# Mutating a nanobody against Igni_1272

Our target is the UPF0179 protein Igni_1272 from Ignicoccus: MKKVLPVPKEFKPGDRFVAVGTLPLCEGCMLKERCEEYKRGWIYEVKGKVGLVEHDCKVHGKVVMGEVEEVGIPLILPKRLAIEGATVEYTPSKCTNKKCPHWRDCTAPWGERVKVKVREVLEEVQCPLGLPLVRVIGVPVEVKRRTRRNIKKGKGGHGKRGLAP

Our starting nanobody, numbered sequentially along its chain, is: EVQLQASGGGLVQAGGSLRLSCAASGSTSDIRGMAWYRQSPGKERELVAKSNSDFKIYADSVKGRFTISNDAAKNTVDLQMNSLKPEDTAVYYCNALLRKRSAYYIRFSNVWGQGTQVTVSS

Co-folded model of the target and the binder:
């Protein structure tokens, strides 16, 4: 689905990025409601810019309105499961090595279990423990995000959902 | 900023060979993979070969004839093209996939080299 949303000025057509949505710094920004349309943690692809008007942004410096398309969510999977076109059930790692530069990506806040179709294998991940891991783009097959929904409805897991990045 | 410099194109007879070379300079630690693409007049740019760490992918039309190789120490990627056919005639482009991470975003972008013409005469 294509949308017209604020995009950092330096991003070019074909670039992909993990959306951050809004942050406390966005309070009072005239584009805040447009930035809230981003699904936080999802990958979007820049399709083009709409006009030349730049807006100041405390998060990105300068943004312009741009056409973007949802691509999927980033996941780190075992290499053996990362077959393009295959559907897998993602289970976040319980790794405790917080000094690992990939720790947040391996323990990501998409809930404990999400079925995804592997769209694209992006790169190998250099795991300090030597595990054969890759980063992929996954397209959610089932739309229920039980853990996220429960936290928003006041269940006790609210503080555990860590914000990406 | 990453810059790519491609070389090695030219004119060759059918059945001949050419070796394309691409060197990356600048912030090369951002590179996650390198590739060769080609584009014939009136056609879309197509992947020829891709090297992402341990994985190498070839277009079906070039399997067994072309070999991609990389030298991490020199940040180069080469394409050895053997048994060339007139249909391999195209402008060949080197490509690098970059990943940049900051406090507020992760961005994946492509950097392209200048095209180099390969012409295979019958």
């Amino acid at each position: 689905m294509k949308k017209v949303l604020p995009v950092p000025k330096e991003f070019k057509p074909g670039d992909r990025f993990v959306a951050v949505g809004t942050l406390p710094l966005c309070e009072g920004c005239m584009l805040k409601e447009r930035c809230e349309e981003y699904k936080r943690g999802w990958i979007y692809e820049v399709k083009g810019k709409v006009g030349l008007v730049e807006h100041d942004c405390k998060v990105h410096g300068k943004v312009v309105m741009g056409e973007v398309e949802e691509v999927g969510i980033p996941l780190i999977l075992p290499k053996r499961l990362a077959i393009e076109g295959a559907t897998v059930e993602y289970t976040p790692s319980k790794c405790t090595n917080k000094k690992c530069p990939h720790w947040r990506d391996c323990t990501a806040p998409w809930g404990e279990r999400v079925k995804v179709k592997v769209r694209e294998v992006l790169e190998e991940v250099q795991c300090p423990l030597g595990l054969p891991l890759v980063r992929v783009i996954g397209v959610p097959v089932e739309v229920k995000r039980r853990t996220r929904r429960n936290i928003k409805k006041g269940k006790g897991g609210h503080g555990k959902r860590g914000l990406a990045p | 900023e990453v810059q790519l410099q491609a070389s090695g194109g030219g004119l060759v007879q059918a059945g001949g060979s050419l070796r394309l070379s691409c060197a990356a300079s600048g912030s090369t630690s951002d590179i996650r993979g390198m590739a060769w693409y080609r584009q014939s007049p009136g056609k879309e740019r197509e992947l020829v070969a891709k090297s992402n760490s341990d994985f190498k992918i070839y277009a079906d039309s070039v399997k067994g004839r072309f070999t991609i190789s990389n030298d991490a120490a020199k940040n180069t990627v080469d394409l050895q093209m053997n048994s060339l056919k007139p249909e391999d005639t195209a402008v060949y482009y080197c490509n690098a996939l970059l990943r940049k991470r900051s406090a507020y975003y992760i961005r994946f972008s492509n950097v392209w080299g200048q095209g180099t013409q390969v012409t295979v005469s019958s």

Every structure and binding effect we discuss comes from computation, and none has been measured.

## R107K and F108Y

If we introduce R107K and F108Y together into CDR3, binding is predicted to improve. Arg107 forms a salt bridge with the target's Asp15, leans on its Glu10 and Phe11, and hydrogen-bonds to the Glu10 backbone. Lysine gives up Glu10 but keeps the others. Tyr108, like the phenylalanine, pairs backbone to backbone with the target's Arg16 and covers its Leu122, though it no longer rests against Arg16.

Elsewhere, the binder's Ile57 and Leu97 gain hydrophobic contact with the target's Val121 and Leu122, respectively, which may help. We cannot credit either mutation alone, and both enter our working design, the best so far.

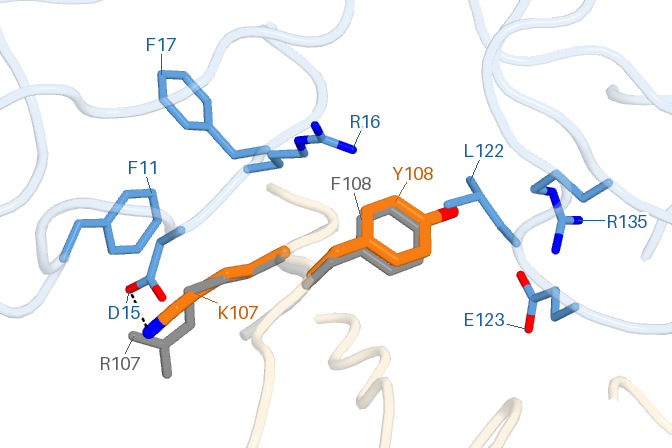
R107K and F108Y near the target's Phe11, Asp15, Arg16 and Leu122, with old side chains in gray, new ones in orange and target residues in blue. The close-ups each come from a single predicted structure, whose polar contacts are dashed; the description keeps to bonds found in a majority of the models.

## Y104L

After Y104L, also in CDR3, our tentative prediction is reduced binding. Tyrosine and leucine both lie against the target's Leu23 and Val59, and the binder's Tyr105 even gains contact with the target's Pro8. The contacts do not explain the decline. We keep Tyr104.

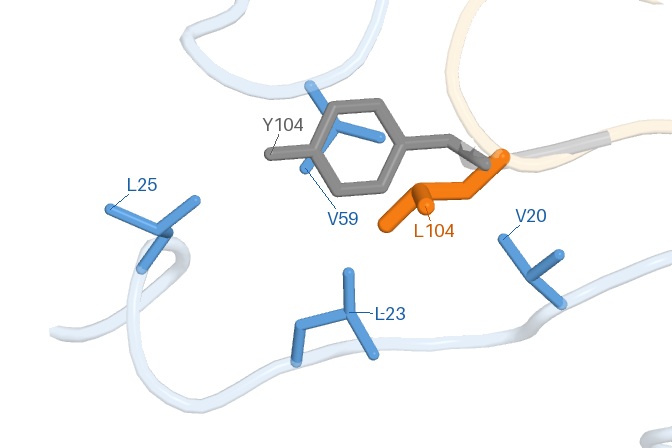
Y104L beside the target's Val20, Leu23, Leu25 and Val59.

## N52L

The predicted binding outlook for N52L is strongly positive. In CDR2, Asn52 only grazes the target strand from Val121 to Glu124, whereas leucine settles against Leu122 and Glu123 of that strand. The binder's Phe55 now meets the target's Glu124, with a backbone hydrogen bond, and our Tyr108 hydrogen-bonds to the target's Glu123.

Why might that be? Leucine can be buried without leaving a polar amide short of partners, and it plausibly seats the whole loop more snugly. N52L joins the working design.

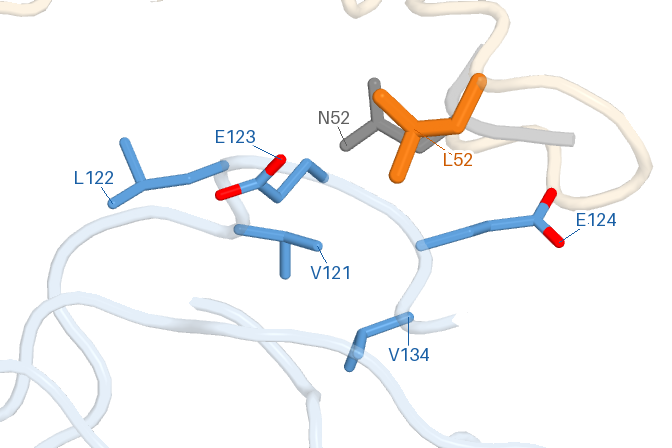
N52L along the target strand from Val121 to Glu124.

## D54F and N110G

For the mutant carrying D54F and N110G, predicted binding weakens. Asp54 in CDR2 sits near the target's Glu124, so you might expect removing a like charge to help. Phenylalanine keeps the backbone hydrogen bond to Glu124 and lies against it, but the binder's Arg32 stops resting on the target's Glu123. Position 110 in CDR3 has no lasting target contact as either residue, although glycine could loosen the loop. We cannot separate the two effects, and we take neither mutation forward.

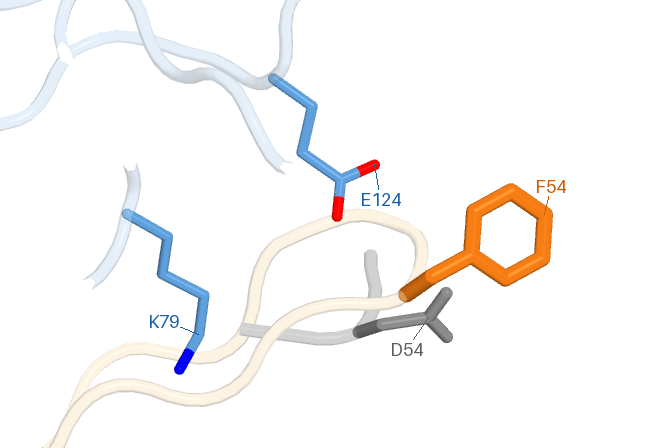
D54F near the target's Lys79 and Glu124.

## K50W

If we put K50W into CDR2, binding is expected to weaken greatly. Lys50 forms a salt bridge with the target's Glu84 and a hydrogen bond to the backbone of its Val121. With tryptophan, no reliable bound arrangement emerges, so we have no new contacts to inspect. Presumably a bulky, neutral ring is a poor substitute for a slender, charged chain here. Lys50 stays.

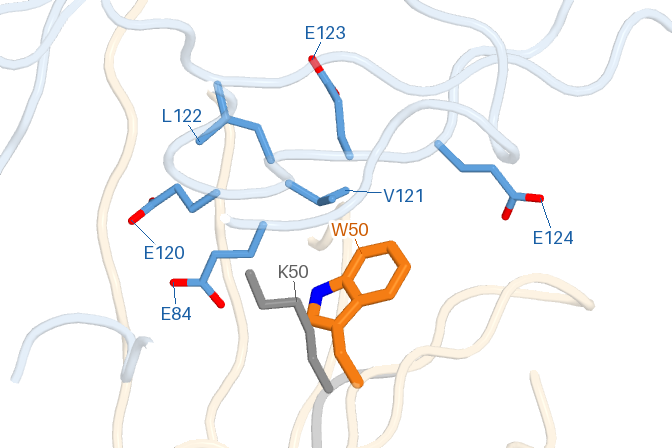
K50W near the target's Glu84 and the strand from Glu120 to Glu124.

## K107L

After K107L, predicted binding is, tentatively, unchanged. Leucine cannot make the salt bridge to the target's Asp15, yet it still nestles against that residue and the target's Phe11. This suggests that the nonpolar part of the side chain does much of the work, or that leucine's fit offsets the lost charge. We stay with Lys107.

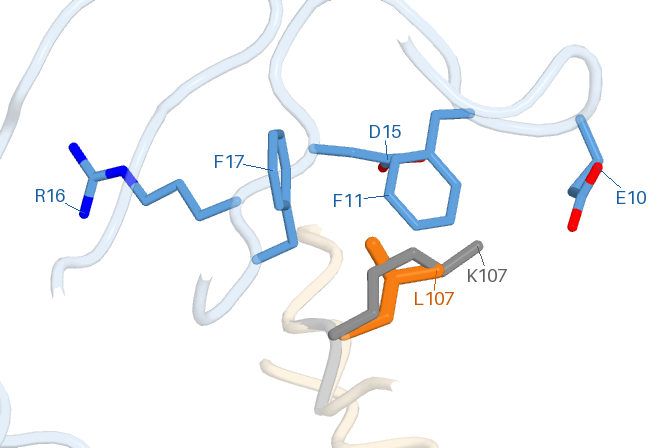
K107L beside the target's Glu10, Phe11 and Asp15.

## S53R

The computed outlook for S53R is likely neutral. Ser53 in CDR2 only brushes the target's Glu124. Arginine brings a backbone hydrogen bond to that glutamate and a hydrogen bond to the target's Gln126, but no salt bridge. Such bonds may do little more than replace bonds to water. We retain serine.

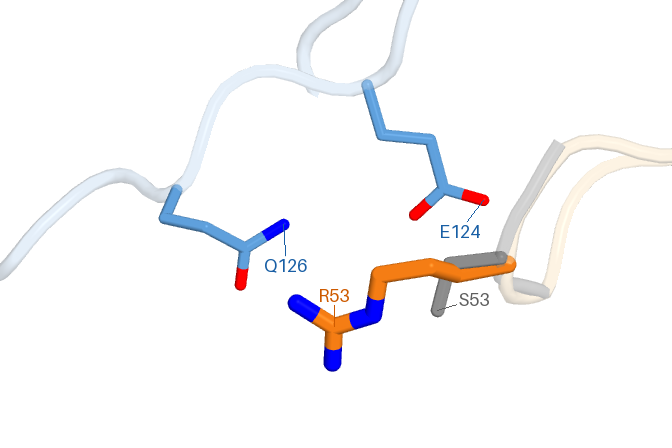
S53R near the target's Glu124 and Gln126.

## F55H

For the F55H mutant, modelled binding strength holds about level. Phe55 in CDR2 lies against the target's Lys79, Glu124 and Val134. Histidine loses Val134 but keeps the others, along with the backbone hydrogen bond to Glu124. A smaller, more polar ring seems adequate between these charged neighbours. With no gain, we keep Phe55.

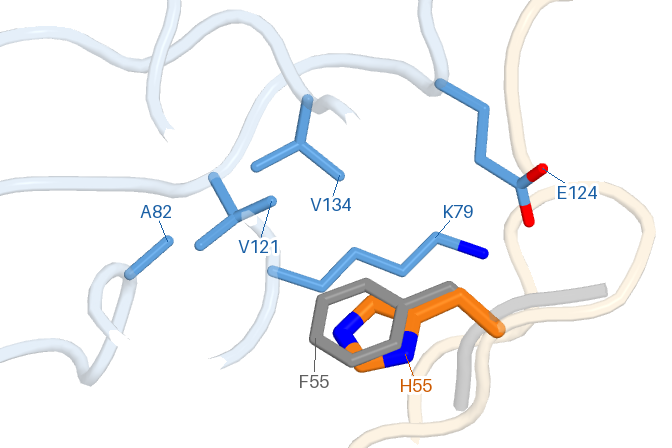
F55H among the target's Lys79, Glu124 and Val134.

## S53K

If we introduce S53K, binding is predicted to stay about the same. Like arginine, lysine turns serine's glancing contact with the target's Glu124 into a backbone hydrogen bond, without forming a salt bridge. Notice that placing a positive charge near an acidic residue does not guarantee that they pair. Ser53 remains.

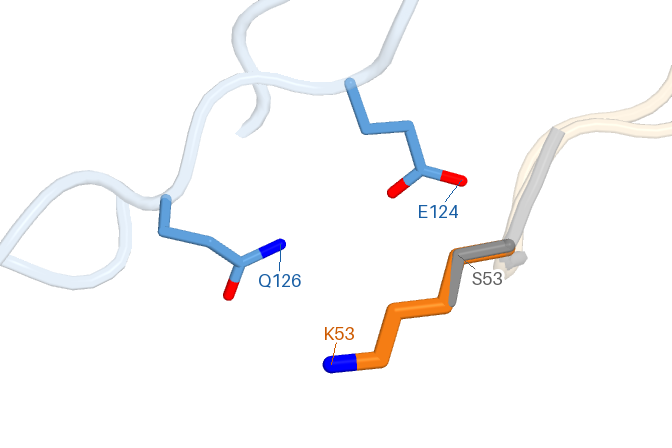
S53K near the target's Glu124 and Gln126.

## D54Q

With D54Q, our tentative prediction is weaker binding. Glutamine removes the like charge beside the target's Glu124 and preserves the backbone hydrogen bond. The binder also gains contacts: Leu47 with the target's Glu84, Phe55 with its Pro132, and Lys56, through a backbone hydrogen bond, with its Lys79.

But our Arg32 again stops resting on the target's Glu123, just as in the mutant containing D54F. Perhaps aspartate helps hold the binder's loops in position, and that outweighs the repulsion. We keep Asp54.

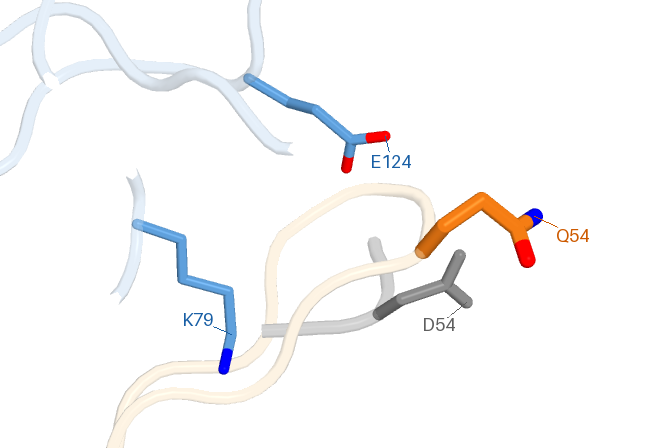
D54Q near the target's Lys79 and Glu124.

## R99L

For R99L, the predicted binding outlook is probably neutral. Arg99 in CDR3 forms a salt bridge with the target's Glu123 but also sits near its positive Arg135. Leucine removes both effects and hardly reaches Glu123, while our Tyr105 gains contact with the target's His60. The lost attraction and the relieved repulsion may roughly cancel. Arg99 stays.

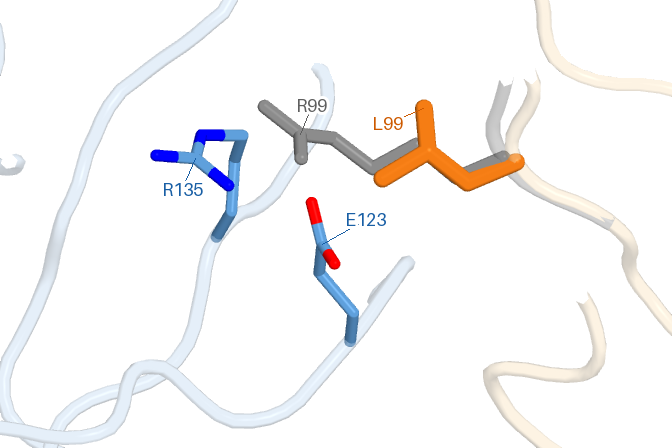
R99L near the target's Glu123 and Arg135.

## Y108D

For the Y108D mutant, computed binding strength falls sharply. Tyr108 ties target strands together, pairing with the Arg16 backbone, covering Leu122 and hydrogen-bonding to Glu123. With aspartate, the nanobody finds no dependable placement on the target. We can infer that losing the ring, and perhaps bringing a negative charge toward Glu123, is costly. We hold on to tyrosine.

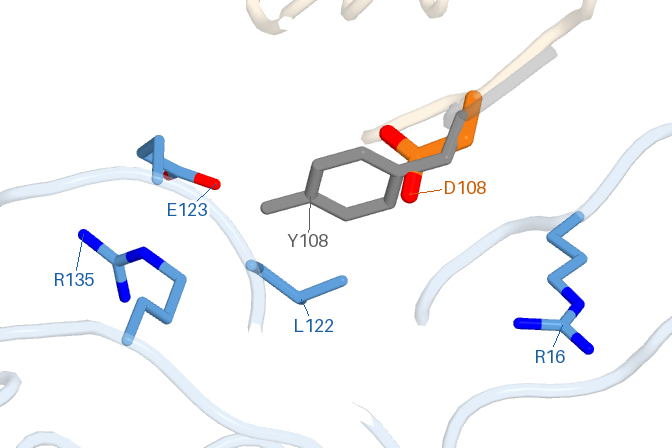
Y108D near the target's Arg16, Leu122, Glu123 and Arg135.

## Y105E

If Y105E goes into CDR3, binding is expected to change little. Tyr105 hydrogen-bonds to the target's Glu10 and leans on its Phe11. Glutamate keeps the Phe11 contact and faces a like charge at Glu10, but it also reaches the target's His60 and hydrogen-bonds to it. That looks like an even trade, and we keep Tyr105.

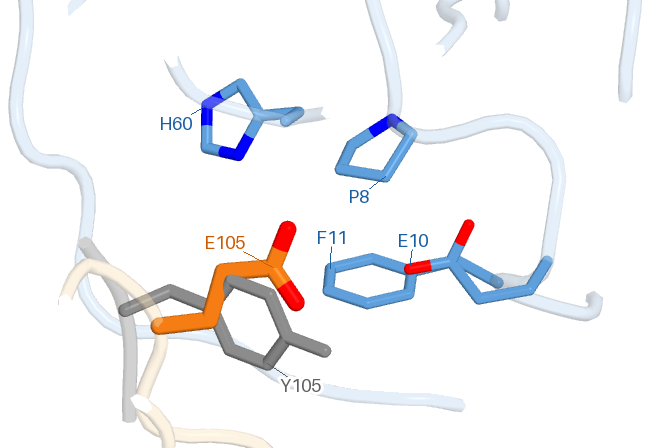
Y105E among the target's Glu10, Phe11 and His60.

## Y108N

After Y108N, our provisional prediction is greatly reduced binding. Asparagine keeps the backbone pairing with the target's Arg16 but loses tyrosine's contacts with its Leu122 and Glu123. The nanobody shifts, and its Phe55 loses the backbone hydrogen bond to the target's Glu124.

Asparagine is neutral, so charge alone is unlikely to explain the aspartate result. Both mutants lack a large ring over Leu122, which points to that ring as an anchor. Tyr108 stays.

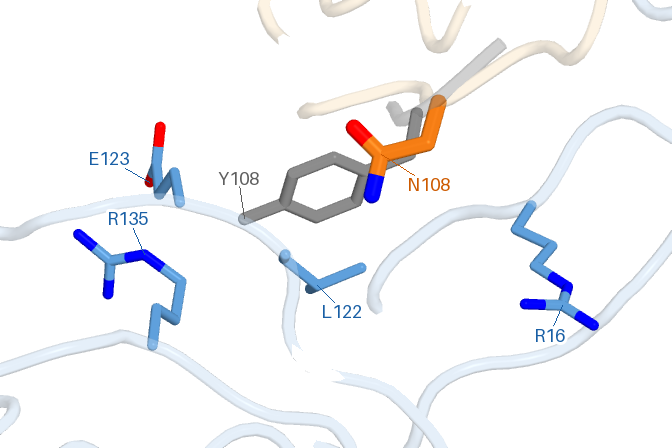
Y108N near the target's Arg16, Leu122, Glu123 and Arg135.

## G33Y

The modelled binding outlook for G33Y is likely positive. Gly33 in CDR1 has no side chain and no lasting contact with the target. Tyrosine lays its ring against the target's Leu122 and hydrogen-bonds to its Glu120. It appears to fill unused space with chemistry suited to both neighbours. G33Y enters the working design.

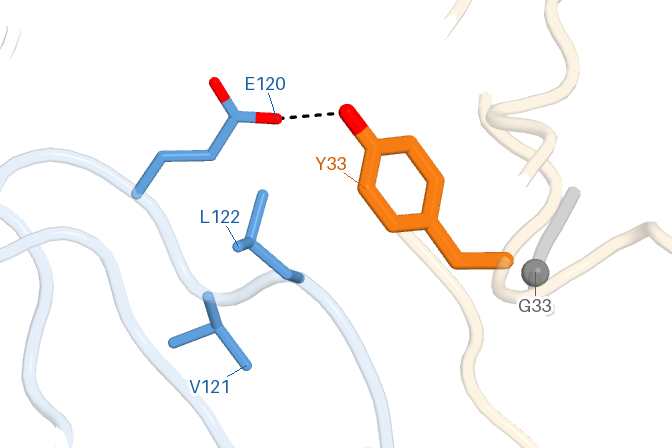
G33Y beside the target's Glu120, Val121 and Leu122.

## Y104L with Leu52 and Tyr33 in place

For Y104L in this working design, predicted binding strength is roughly maintained. Tyr104 now contacts the target's Leu23, Leu25 and Val59, and leucine keeps all but Leu25. The same mutation was unfavorable earlier, and the contacts do not explain the difference. Its effect may depend on the rest of the interface. We keep tyrosine.

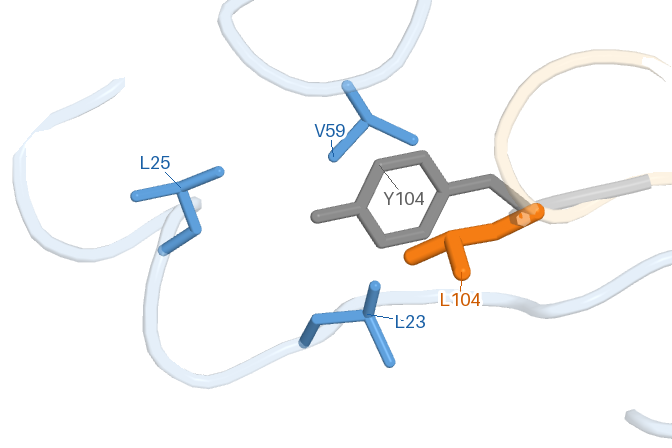
Y104L beside the target's Leu23, Leu25 and Val59.

## What this target wants from a binder

Our best design carries G33Y, N52L, R107K and F108Y. It is predicted to bind far better than the starting nanobody, with a confidently modelled interface.

Here is its sequence: EVQLQASGGGLVQAGGSLRLSCAASGSTSDIRYMAWYRQSPGKERELVAKSLSDFKIYADSVKGRFTISNDAAKNTVDLQMNSLKPEDTAVYYCNALLRKRSAYYIKYSNVWGQGTQVTVSS

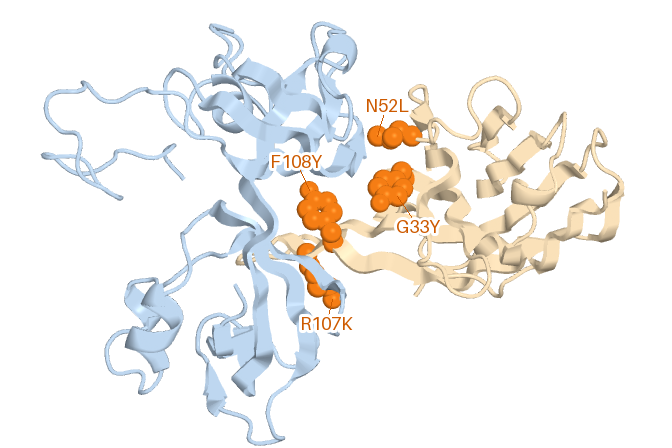
The final complex, with the target in pale blue, the binder in pale orange and side chains that differ from the start as orange spheres.

Above all, the predictions favor covering the target strand from Glu120 to Glu124, especially Leu122, with hydrophobic and aromatic side chains. On the binder, that means leucine at 52 and tyrosine at 33 and 108, supported by Ile57 and Leu97. The tyrosines are well suited because they can also hydrogen-bond to the flanking glutamates.

They also favor keeping the binder's Lys50, which reaches the target's Glu84 and Val121 backbone, and its Asp54, despite the nearby like charge. In CDR3, the backbones of Ile106 and Tyr108 pair with the target's Val18 and Arg16, while Tyr104 is the safer choice for the target's hydrophobic patch at Leu23 and Val59. Binder positions 53, 55, 99, 105 and 107 tolerate the single replacements we tried, without gaining from them.

What should we avoid? The predictions argue against small polar residues at binder position 108, tryptophan at 50, and replacing Asp54 simply to remove a repulsion. On this target, they reward filling space along the Leu122 strand more than adjusting the charges around it.